Mutating an antibody Fv against a RelE/ParE family toxin

Target, a type II toxin-antitoxin system RelE/ParE family toxin from Bacteroidia (residues unprefixed): MRYKVKWTLSAQNDFDLITDYLLENWSDSVLQKFIEITEASIQQIIRFPTLFPIIYKKERVRKCVLTKQNTLYYKIKDSEIQILRIFDTRLNPSKLQF

Starting Fv (heavy chain H:, light chain L:, each numbered sequentially): VH: QVQLQESGPGLVKPSETLSLTCTVSGGSISESKFYWGWIRQPPGKGLEWIGSISYSGITYYNPSLKSRVTISVDTSKNQFSLKMNSMTAADTAVYYCARLDPRIEFAPELNSRINFRYWGQGTLVTVSS VL: QSALTQPPSVSGAPGQRVAISCTGSSANIGAGNAVHWYQQLPRTAPKLLIYGNNRRASGVPDRFSGSQSGTSASLVITGLQPEDEADYFCQSLDSSLNALVFGTGTKVTVL

Co-folded model of the target and the binder:
């Protein structure tokens, strides 16, 4: 079964903030590597949706570490993989909302 | 920093095919996650997006031009190219190549912020009978 | 009708403030698609000036600012300088046309 990937507005905003920051403060190489890792991780989730652990059992949200600084949060609903957040782990964890 | 340089003929006869190449330096097409595009500007007029190509070869075309446009990549030469068939006088313009900001190919929701960050110098193409 | 409409020209004296509007629709700016701005100096290629509605590209002075509201966007130049005399274009994605679209362009004249 092939899952359809959907990005929430929050996840889109998270991605934009990260890539804008990398564009402004780092090299093209660093930005490219972030994109590569993000793409590879999502492809892995499409292939094995339950590979990564549930961290919020009630909401059934799963955690996929992308880099030391960034973690992708997703859930599975029907035939969709919903990308919920890409959160900078150096920020206050209490700001992580789904 | 990445640099882009257009090359190709400055003069094309009506009904013939335009063929332009953009040479990329200061970065690698094959090893990057950037998209690459073509834009044109008729003399004294505004800008028109022609099309774009992703790092994996997926093409996106302006629907008004799609039937006669082909964009391709030659990774061995670090170049991408534009072919435009059936040229007319209305196609006389300065043609620019550009690098777009990186996108995730399978995330169309992220297309809402597509922009042209780096531009070539432009090359004038005149279509004359 | 163009998908993004700009005034053909605006002018100001050195040191003054000018604003350039970019009027779109629910299919582009109103759909939540970001607006980008390009400066084109005479006989040169366009240069990215503002991206993501309000972020300045590298090397762009802070006298340039962008904003978006509803179906429209605005580029503001404060402290107008002679070197700001150029054409300015907005750009966005139009979801109904499935195309990247540029505004009609605005010539800024410094008096």
């Amino acid at each position: 079964m092939r899952y359809k990937v959907k990005w929430t507005l929050s996840a889109q905003n998270d991605f934009d903030l990260i890539t804008d920051y990398l564009l402004e403060n780092w090299s093209d190489s660093v930005l490219q590597k972030f994109i590569e890792i993000t793409e590879a991780s999502i492809q892995q989730i499409i292939r094995f949706p339950t590979l990564f652990p549930i961290i919020y059992k009630k909401e059934r949200v799963r955690k996929c570490v992308l880099t030391k600084q960034n973690t992708l949060y997703y859930k599975i609903k029907d035939s969709e993989i919903q990308i919920l957040r890409i959160f900078d782990t150096r920020l206050n964890p209490s700001k992580l909302q789904f | 920093q990445v640099q882009l340089q257009e090359s190709g003929p400055g003069l094309v006869k009506p009904s013939e095919t335009l063929s332009l190449t953009c040479t990329v330096s200061g970065g690698s097409i094959s090893e990057s996650k950037f998209y690459w595009g073509w834009i044109r500007q008729p003399p004294g007029k505004g800008l028109e997006w022609i099309g774009s190509i992703s790092y994996s070869g997926i093409t996106y075309y302006n629907p008004s031009l799609k039937s006669r446009v082909t964009i391709s990549v030659d990774t061995s030469k670090n170049q991408f190219s534009l072919k435009m068939n059936s040229m007319t006088a209305a196609d006389t313009a300065v043609y620019y190549c550009a690098r777009l900001d990186p996108r995730i190919e399978f995330a169309p929701e992220l297309n809402s912020r597509i922009n042209f960050r780096y531009w070539g110098q432009g090359t004038l193409v005149t279509v004359s009978s | 009708q163009s998908a993004l409409t700009q005034p053909p020209s605006v002018s100001g004296a050195p040191g003054q403030r000018v604003a350039i509007s970019c009027t779109g629709s629910s299919a582009n700016i109103g759909a939540g698609n970001a607006v980008h701005w390009y400066q084109q100096l005479p006989r040169t290629a366009p240069k990215l000036l503002i991206y993501g509605n309000n972020r300045r590209a590298s090397g762009v002075p802070d006298r340039f600012s962008g904003s978006q509201s509803g179906t429209s966007a605005s580029l503001v130049i404060t402290g107008l300088q002679p070197e700001d005399e150029a054409d300015y274009f907005c750009q966005s994605l139009d979801s109904s046309l499935n195309a990247l679209v540029f505004g009609t362009g605005t010539k800024v004249t410094v008096l």

All structures and binding effects here are predicted by computation, not measured.

1. Q: H:Glu105Lys reverses the charge of a residue that grazes Glu39. Is it expected to raise affinity over the starting Fv, the first parent? A: No; a decrease is expected. The lysine finds no steady partner, and H:Tyr55 loses its hydrogen bond to Glu39, suggesting an indirect cost.

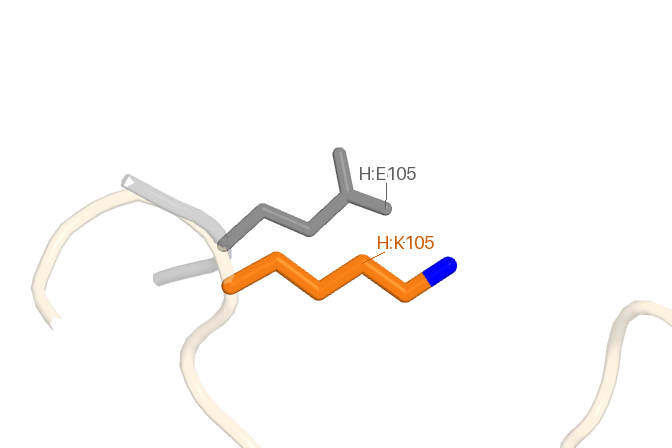
H:Glu105Lys, old side chain gray and new orange, with no target residue (blue in close-ups) near enough to draw. Dashes in these pictures mark polar contacts in a single prediction; the text counts only contacts that most of the models share.

2. Q: H:Glu109Thr + H:Arg113Ser replaces a glutamate that touches Gln12 and hydrogen-bonds to the Trp7 backbone, and an arginine salt-bridged to Asp16 and Asp20. Is this mutant a stronger or weaker binder than the parent? A: Weaker, as modelled. Both shorter side chains probably fall short of these partners; only a marginal serine contact with Asp16 remains.

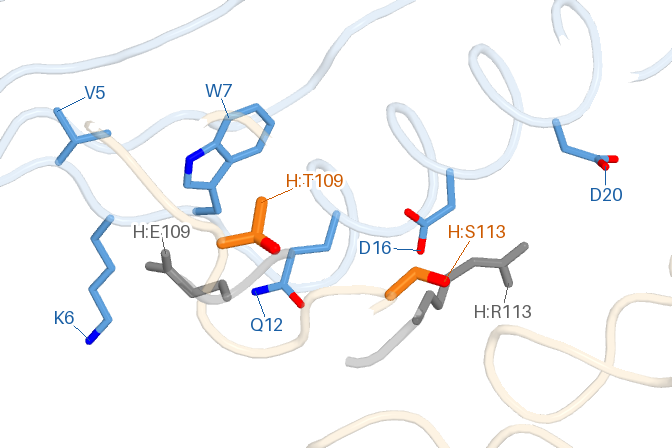
H:Glu109Thr + H:Arg113Ser with Trp7, Gln12, Asp16 and Asp20.

3. Q: H:Pro102 rests against Leu31 and Ile35. Does H:Pro102Ile weaken or strengthen the association? A: It is predicted to weaken it. Isoleucine keeps both contacts, so proline may matter for shaping the CDR-H3 loop.

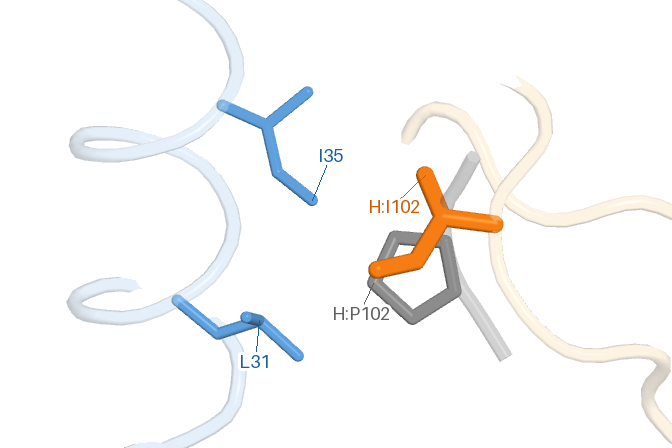
H:Pro102Ile with Leu31 and Ile35.

4. Q: L:Arg55Leu removes salt bridges to Asp20 and Glu24. Is affinity expected to rise? A: No; little change is expected, and the parent stays. Leucine meets Leu17 and L:Ser58 hydrogen-bonds to Glu24, perhaps offsetting the loss.

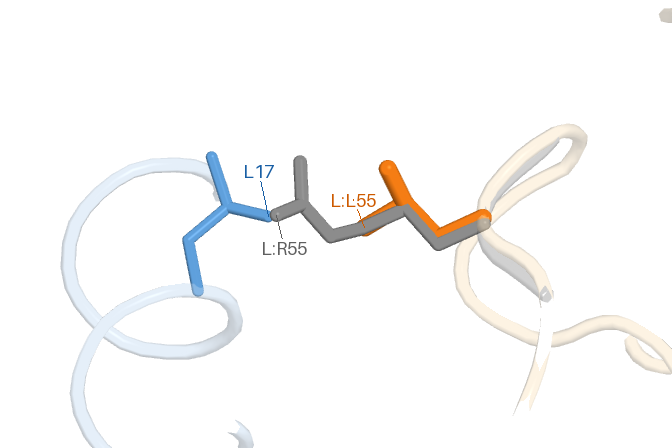
L:Arg55Leu with Leu17, the parent overlaid on the new pose.

5. Q: H:Leu100Glu puts a charge where leucine has no steady target contact. Is the mutant stronger or weaker? A: Stronger, by prediction, and it becomes the parent. The glutamate makes no steady contact either, but H:Arg117 gains a salt bridge to Glu24 while H:Lys33 and H:Tyr55 release Glu39. The benefit is probably indirect.

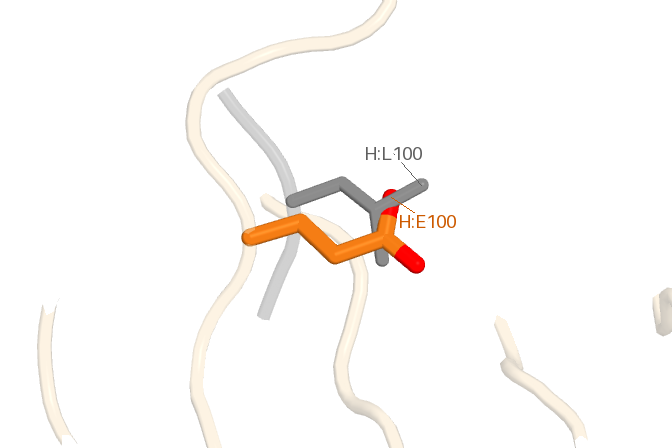
H:Leu100Glu, with no target residue nearby.

6. Q: H:Asp101Val + H:Ile104Phe changes an aspartate grazing Leu23 and an isoleucine against Phe15 and Ile35. Does it weaken or strengthen the association? A: Neither, as computed, so it is not kept. Valine makes no steady contact, and phenylalanine retains both partners, suggesting this hydrophobic patch accepts a ring.

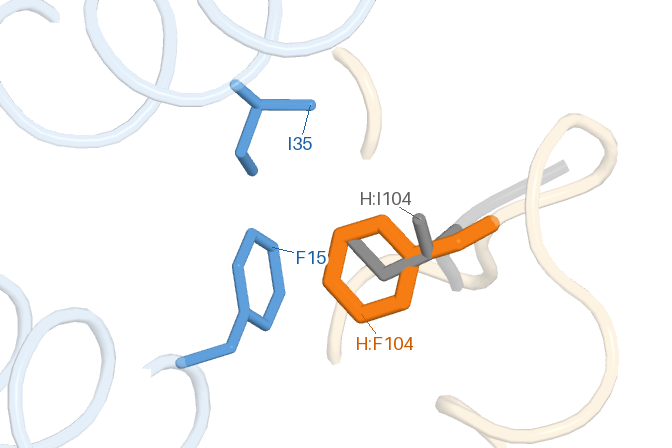
H:Ile104Phe with Phe15 and Ile35.

7. Q: H:Arg99His + L:Arg55Lys replaces arginines salt-bridged to Asp28 and Asp20, respectively. Is higher affinity expected? A: No; a large decrease is expected. The mutant cannot be placed reliably on the target. Disrupted charge pairing is possible, but neither mutation can be singled out.

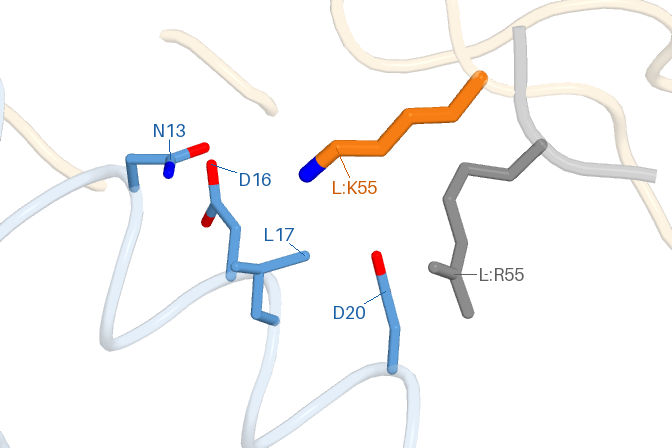
L:Arg55Lys with Asn13, Asp16, Leu17 and Asp20.

8. Q: In the current parent, H:Glu105 has no steady partner. Does H:Glu105Lys make a stronger or weaker binder here? A: A weaker one is predicted. Lysine also lacks a partner, and the contacts do not explain the decline.

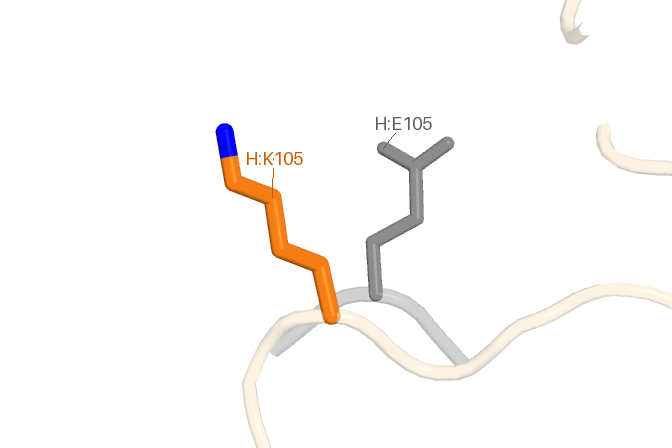
H:Glu105Lys, with no target residue nearby.

9. Q: H:Leu110 lies against Trp7, Gln12 and Phe15. Does H:Leu110Glu weaken or strengthen the association? A: It greatly weakens the predicted association, leaving no trustworthy pose. Burying a carboxylate against aromatic rings probably costs hydration and sacrifices hydrophobic packing.

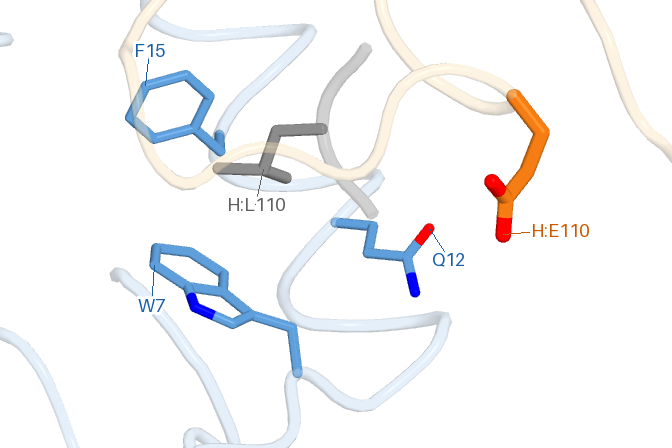
H:Leu110Glu overlaid on the parent's pose, with Trp7, Gln12 and Phe15.

10. Q: L:Ser58 brushes Glu24. Is L:Ser58Arg expected to increase affinity? A: No; about the same affinity is expected, and the parent stays. Arginine hydrogen-bonds to the Leu23 and Glu24 backbones, but immobilizing a long side chain may cancel the gain.

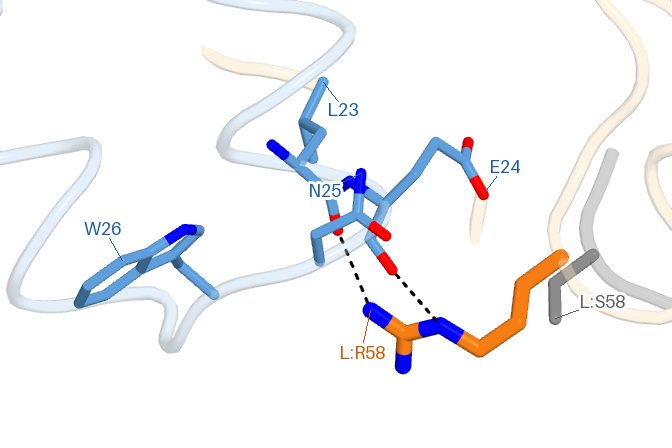
L:Ser58Arg with Leu23, Glu24, Asn25 and Trp26.

11. Q: H:Asp101Tyr + H:Ala107Gly changes the aspartate grazing Leu23 and an alanine against Trp7. Is the mutant stronger or weaker? A: Weaker, as modelled. Tyrosine meets Leu23 and hydrogen-bonds to Thr19, but glycine scarcely reaches Trp7. A lost methyl group or a looser loop may outweigh the new contacts.

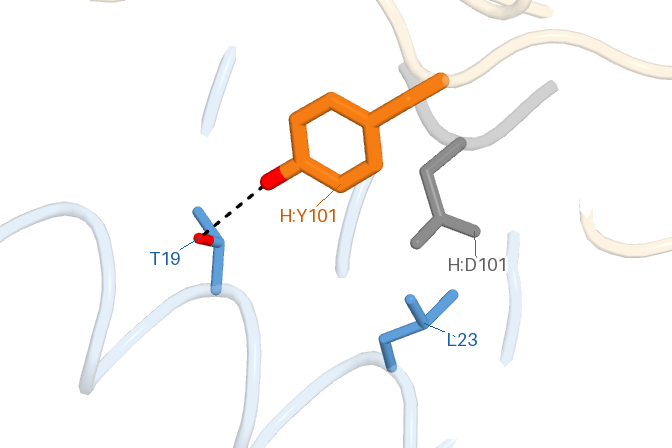
H:Asp101Tyr with Thr19 and Leu23.

12. Q: H:Glu31Asn + H:Asp101Ser neutralizes residues that skim Gln32 and Leu23, respectively. Does it weaken or strengthen the association? A: It strengthens the computed association and becomes the parent. Neither new residue makes firm contact, but H:Ser32 and H:Phe34 engage Gln32, and H:Lys33 regains Glu39. Less negative charge may suit this acidic surface, though neither mutation is tested alone.

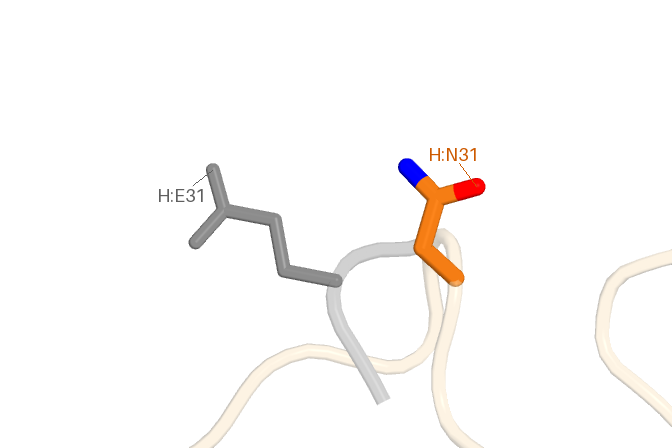
H:Glu31Asn, the earlier binder overlaid on the new pose, with no target residue nearby.

13. Q: In H:Ser54Tyr + H:Glu109Ser + H:Ile114Asn + L:Asn53Ser, only the glutamate starts with steady contacts, to Trp7 and Gln12. Is affinity expected to rise? A: No; a large fall is expected. No new residue holds the target, and H:Leu110 also leaves Trp7. Losing the glutamate's bond to the Trp7 backbone plausibly contributes, as in mutant 2, but the other mutations may too.

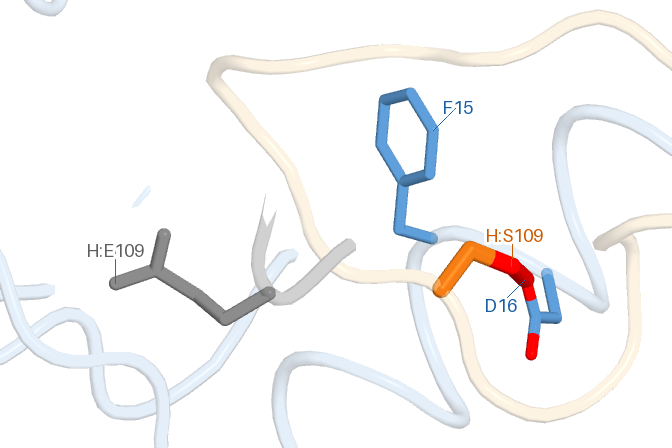
H:Glu109Ser with Phe15 and Asp16, the parent overlaid on the new pose.

14. Q: H:Pro102Met + L:Arg55Tyr replaces a proline against Ile35 and an arginine paired with Asp20. Is the mutant stronger or weaker? A: Much weaker, by prediction. Methionine reaches Phe15, Thr19 and Ile35, and tyrosine meets Asn13 and Leu17, but CDR-H1 loses packing against Asp28, Gln32 and Glu36. Altered loop shape would fit mutant 3, although tyrosine may share the blame.

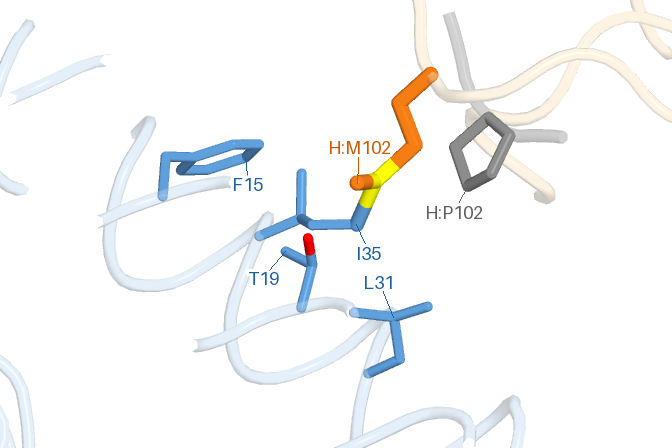
H:Pro102Met with Phe15, Thr19, Leu31 and Ile35.

15. Q: H:Glu105 still lacks a steady partner. Does H:Glu105Lys weaken or strengthen this parent's association? A: Neither, as modelled, and it is not kept. Lysine again holds nothing, so its effect seems to depend on the surrounding sequence.

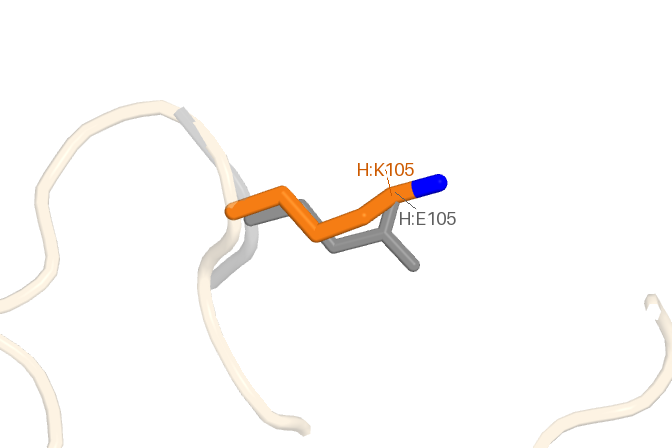
H:Glu105Lys, with no target residue nearby.

16. Q: H:Lys33Ala + H:Arg99His + H:Glu105Lys + L:Arg55Leu changes the unpartnered glutamate and removes salt bridges from H:Lys33 to Glu39, H:Arg99 to Asp28 and L:Arg55 to Asp20. Is affinity expected to increase? A: Yes, an increase is expected, and this becomes the parent. The pose shifts: H:Ala33 meets Ile35, H:His99 grazes Leu23, H:Lys105 touches Glu39 and bonds to it through its own backbone, and L:Leu55 meets Asn13 and Leu17. H:Ser28 and H:Asn31 now hydrogen-bond to Asp28. Three of these mutations appear in earlier mutants without benefit, so the gain may depend on the combination and its new pose.

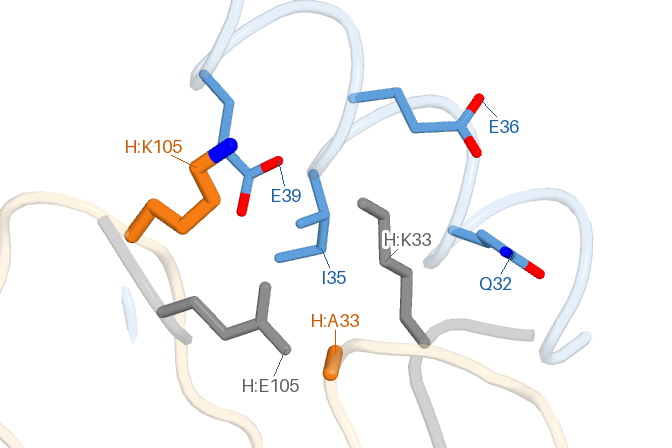
H:Lys33Ala + H:Glu105Lys with Gln32, Ile35, Glu36 and Glu39.

17. Q: H:Arg113 touches Gln12, hydrogen-bonds to Asn13 and pairs with Asp16. Is the H:Arg113Ala mutant stronger or weaker? A: Far weaker, as computed. Alanine holds none of these partners, and H:Phe34 and H:Pro102 leave Leu23. The arginine's reach and charge probably anchor the pose.

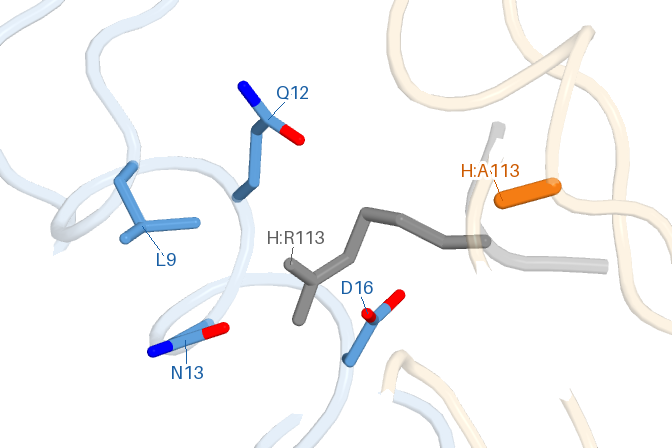
H:Arg113Ala with Leu9, Gln12, Asn13 and Asp16.

The best design is mutant 16, predicted to bind far better than the start. It carries H:Glu31Asn + H:Lys33Ala + H:Arg99His + H:Leu100Glu + H:Asp101Ser + H:Glu105Lys + L:Arg55Leu, and its interface is modelled with confidence.

Final sequence: VH: QVQLQESGPGLVKPSETLSLTCTVSGGSISNSAFYWGWIRQPPGKGLEWIGSISYSGITYYNPSLKSRVTISVDTSKNQFSLKMNSMTAADTAVYYCAHESPRIKFAPELNSRINFRYWGQGTLVTVSS VL: QSALTQPPSVSGAPGQRVAISCTGSSANIGAGNAVHWYQQLPRTAPKLLIYGNNLRASGVPDRFSGSQSGTSASLVITGLQPEDEADYFCQSLDSSLNALVFGTGTKVTVL

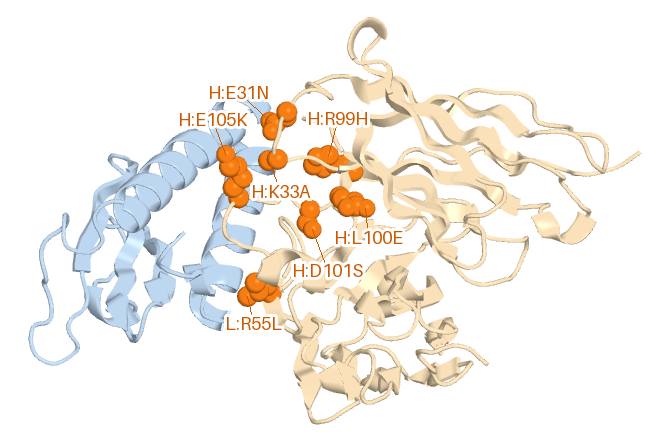
The final complex, target pale blue and binder pale orange, with mutated side chains as orange spheres.

The predictions favor a binder whose CDR-H3 covers the target's hydrophobic face. H:Ile104 spans Trp7, Phe15 and Ile35, H:Phe106 meets Val5, Ile42 and Ile46, H:Ala107 rests on Trp7, and H:Leu110 lies against Phe15. H:Pro102 sits by Leu23 and Leu31 and may shape the loop. Long polar side chains appear to secure the edge, with H:Glu109 bonding to the Trp7 backbone and H:Arg113 pairing with Asp16.

Glutamate is favored at H:100, apparently indirectly. Neutral polar residues at H:31 and H:101 are favored as a pair, and H:Ala33, H:His99, H:Lys105 and L:Leu55 as a group. The predictions argue against an acid at H:110, shortening H:Arg113, replacing H:Pro102 with a larger hydrophobic residue and, from combined mutations only, trimming H:Glu109 or H:Ala107. Extra contacts or positive charge alone do not reliably improve predicted binding to this acidic surface.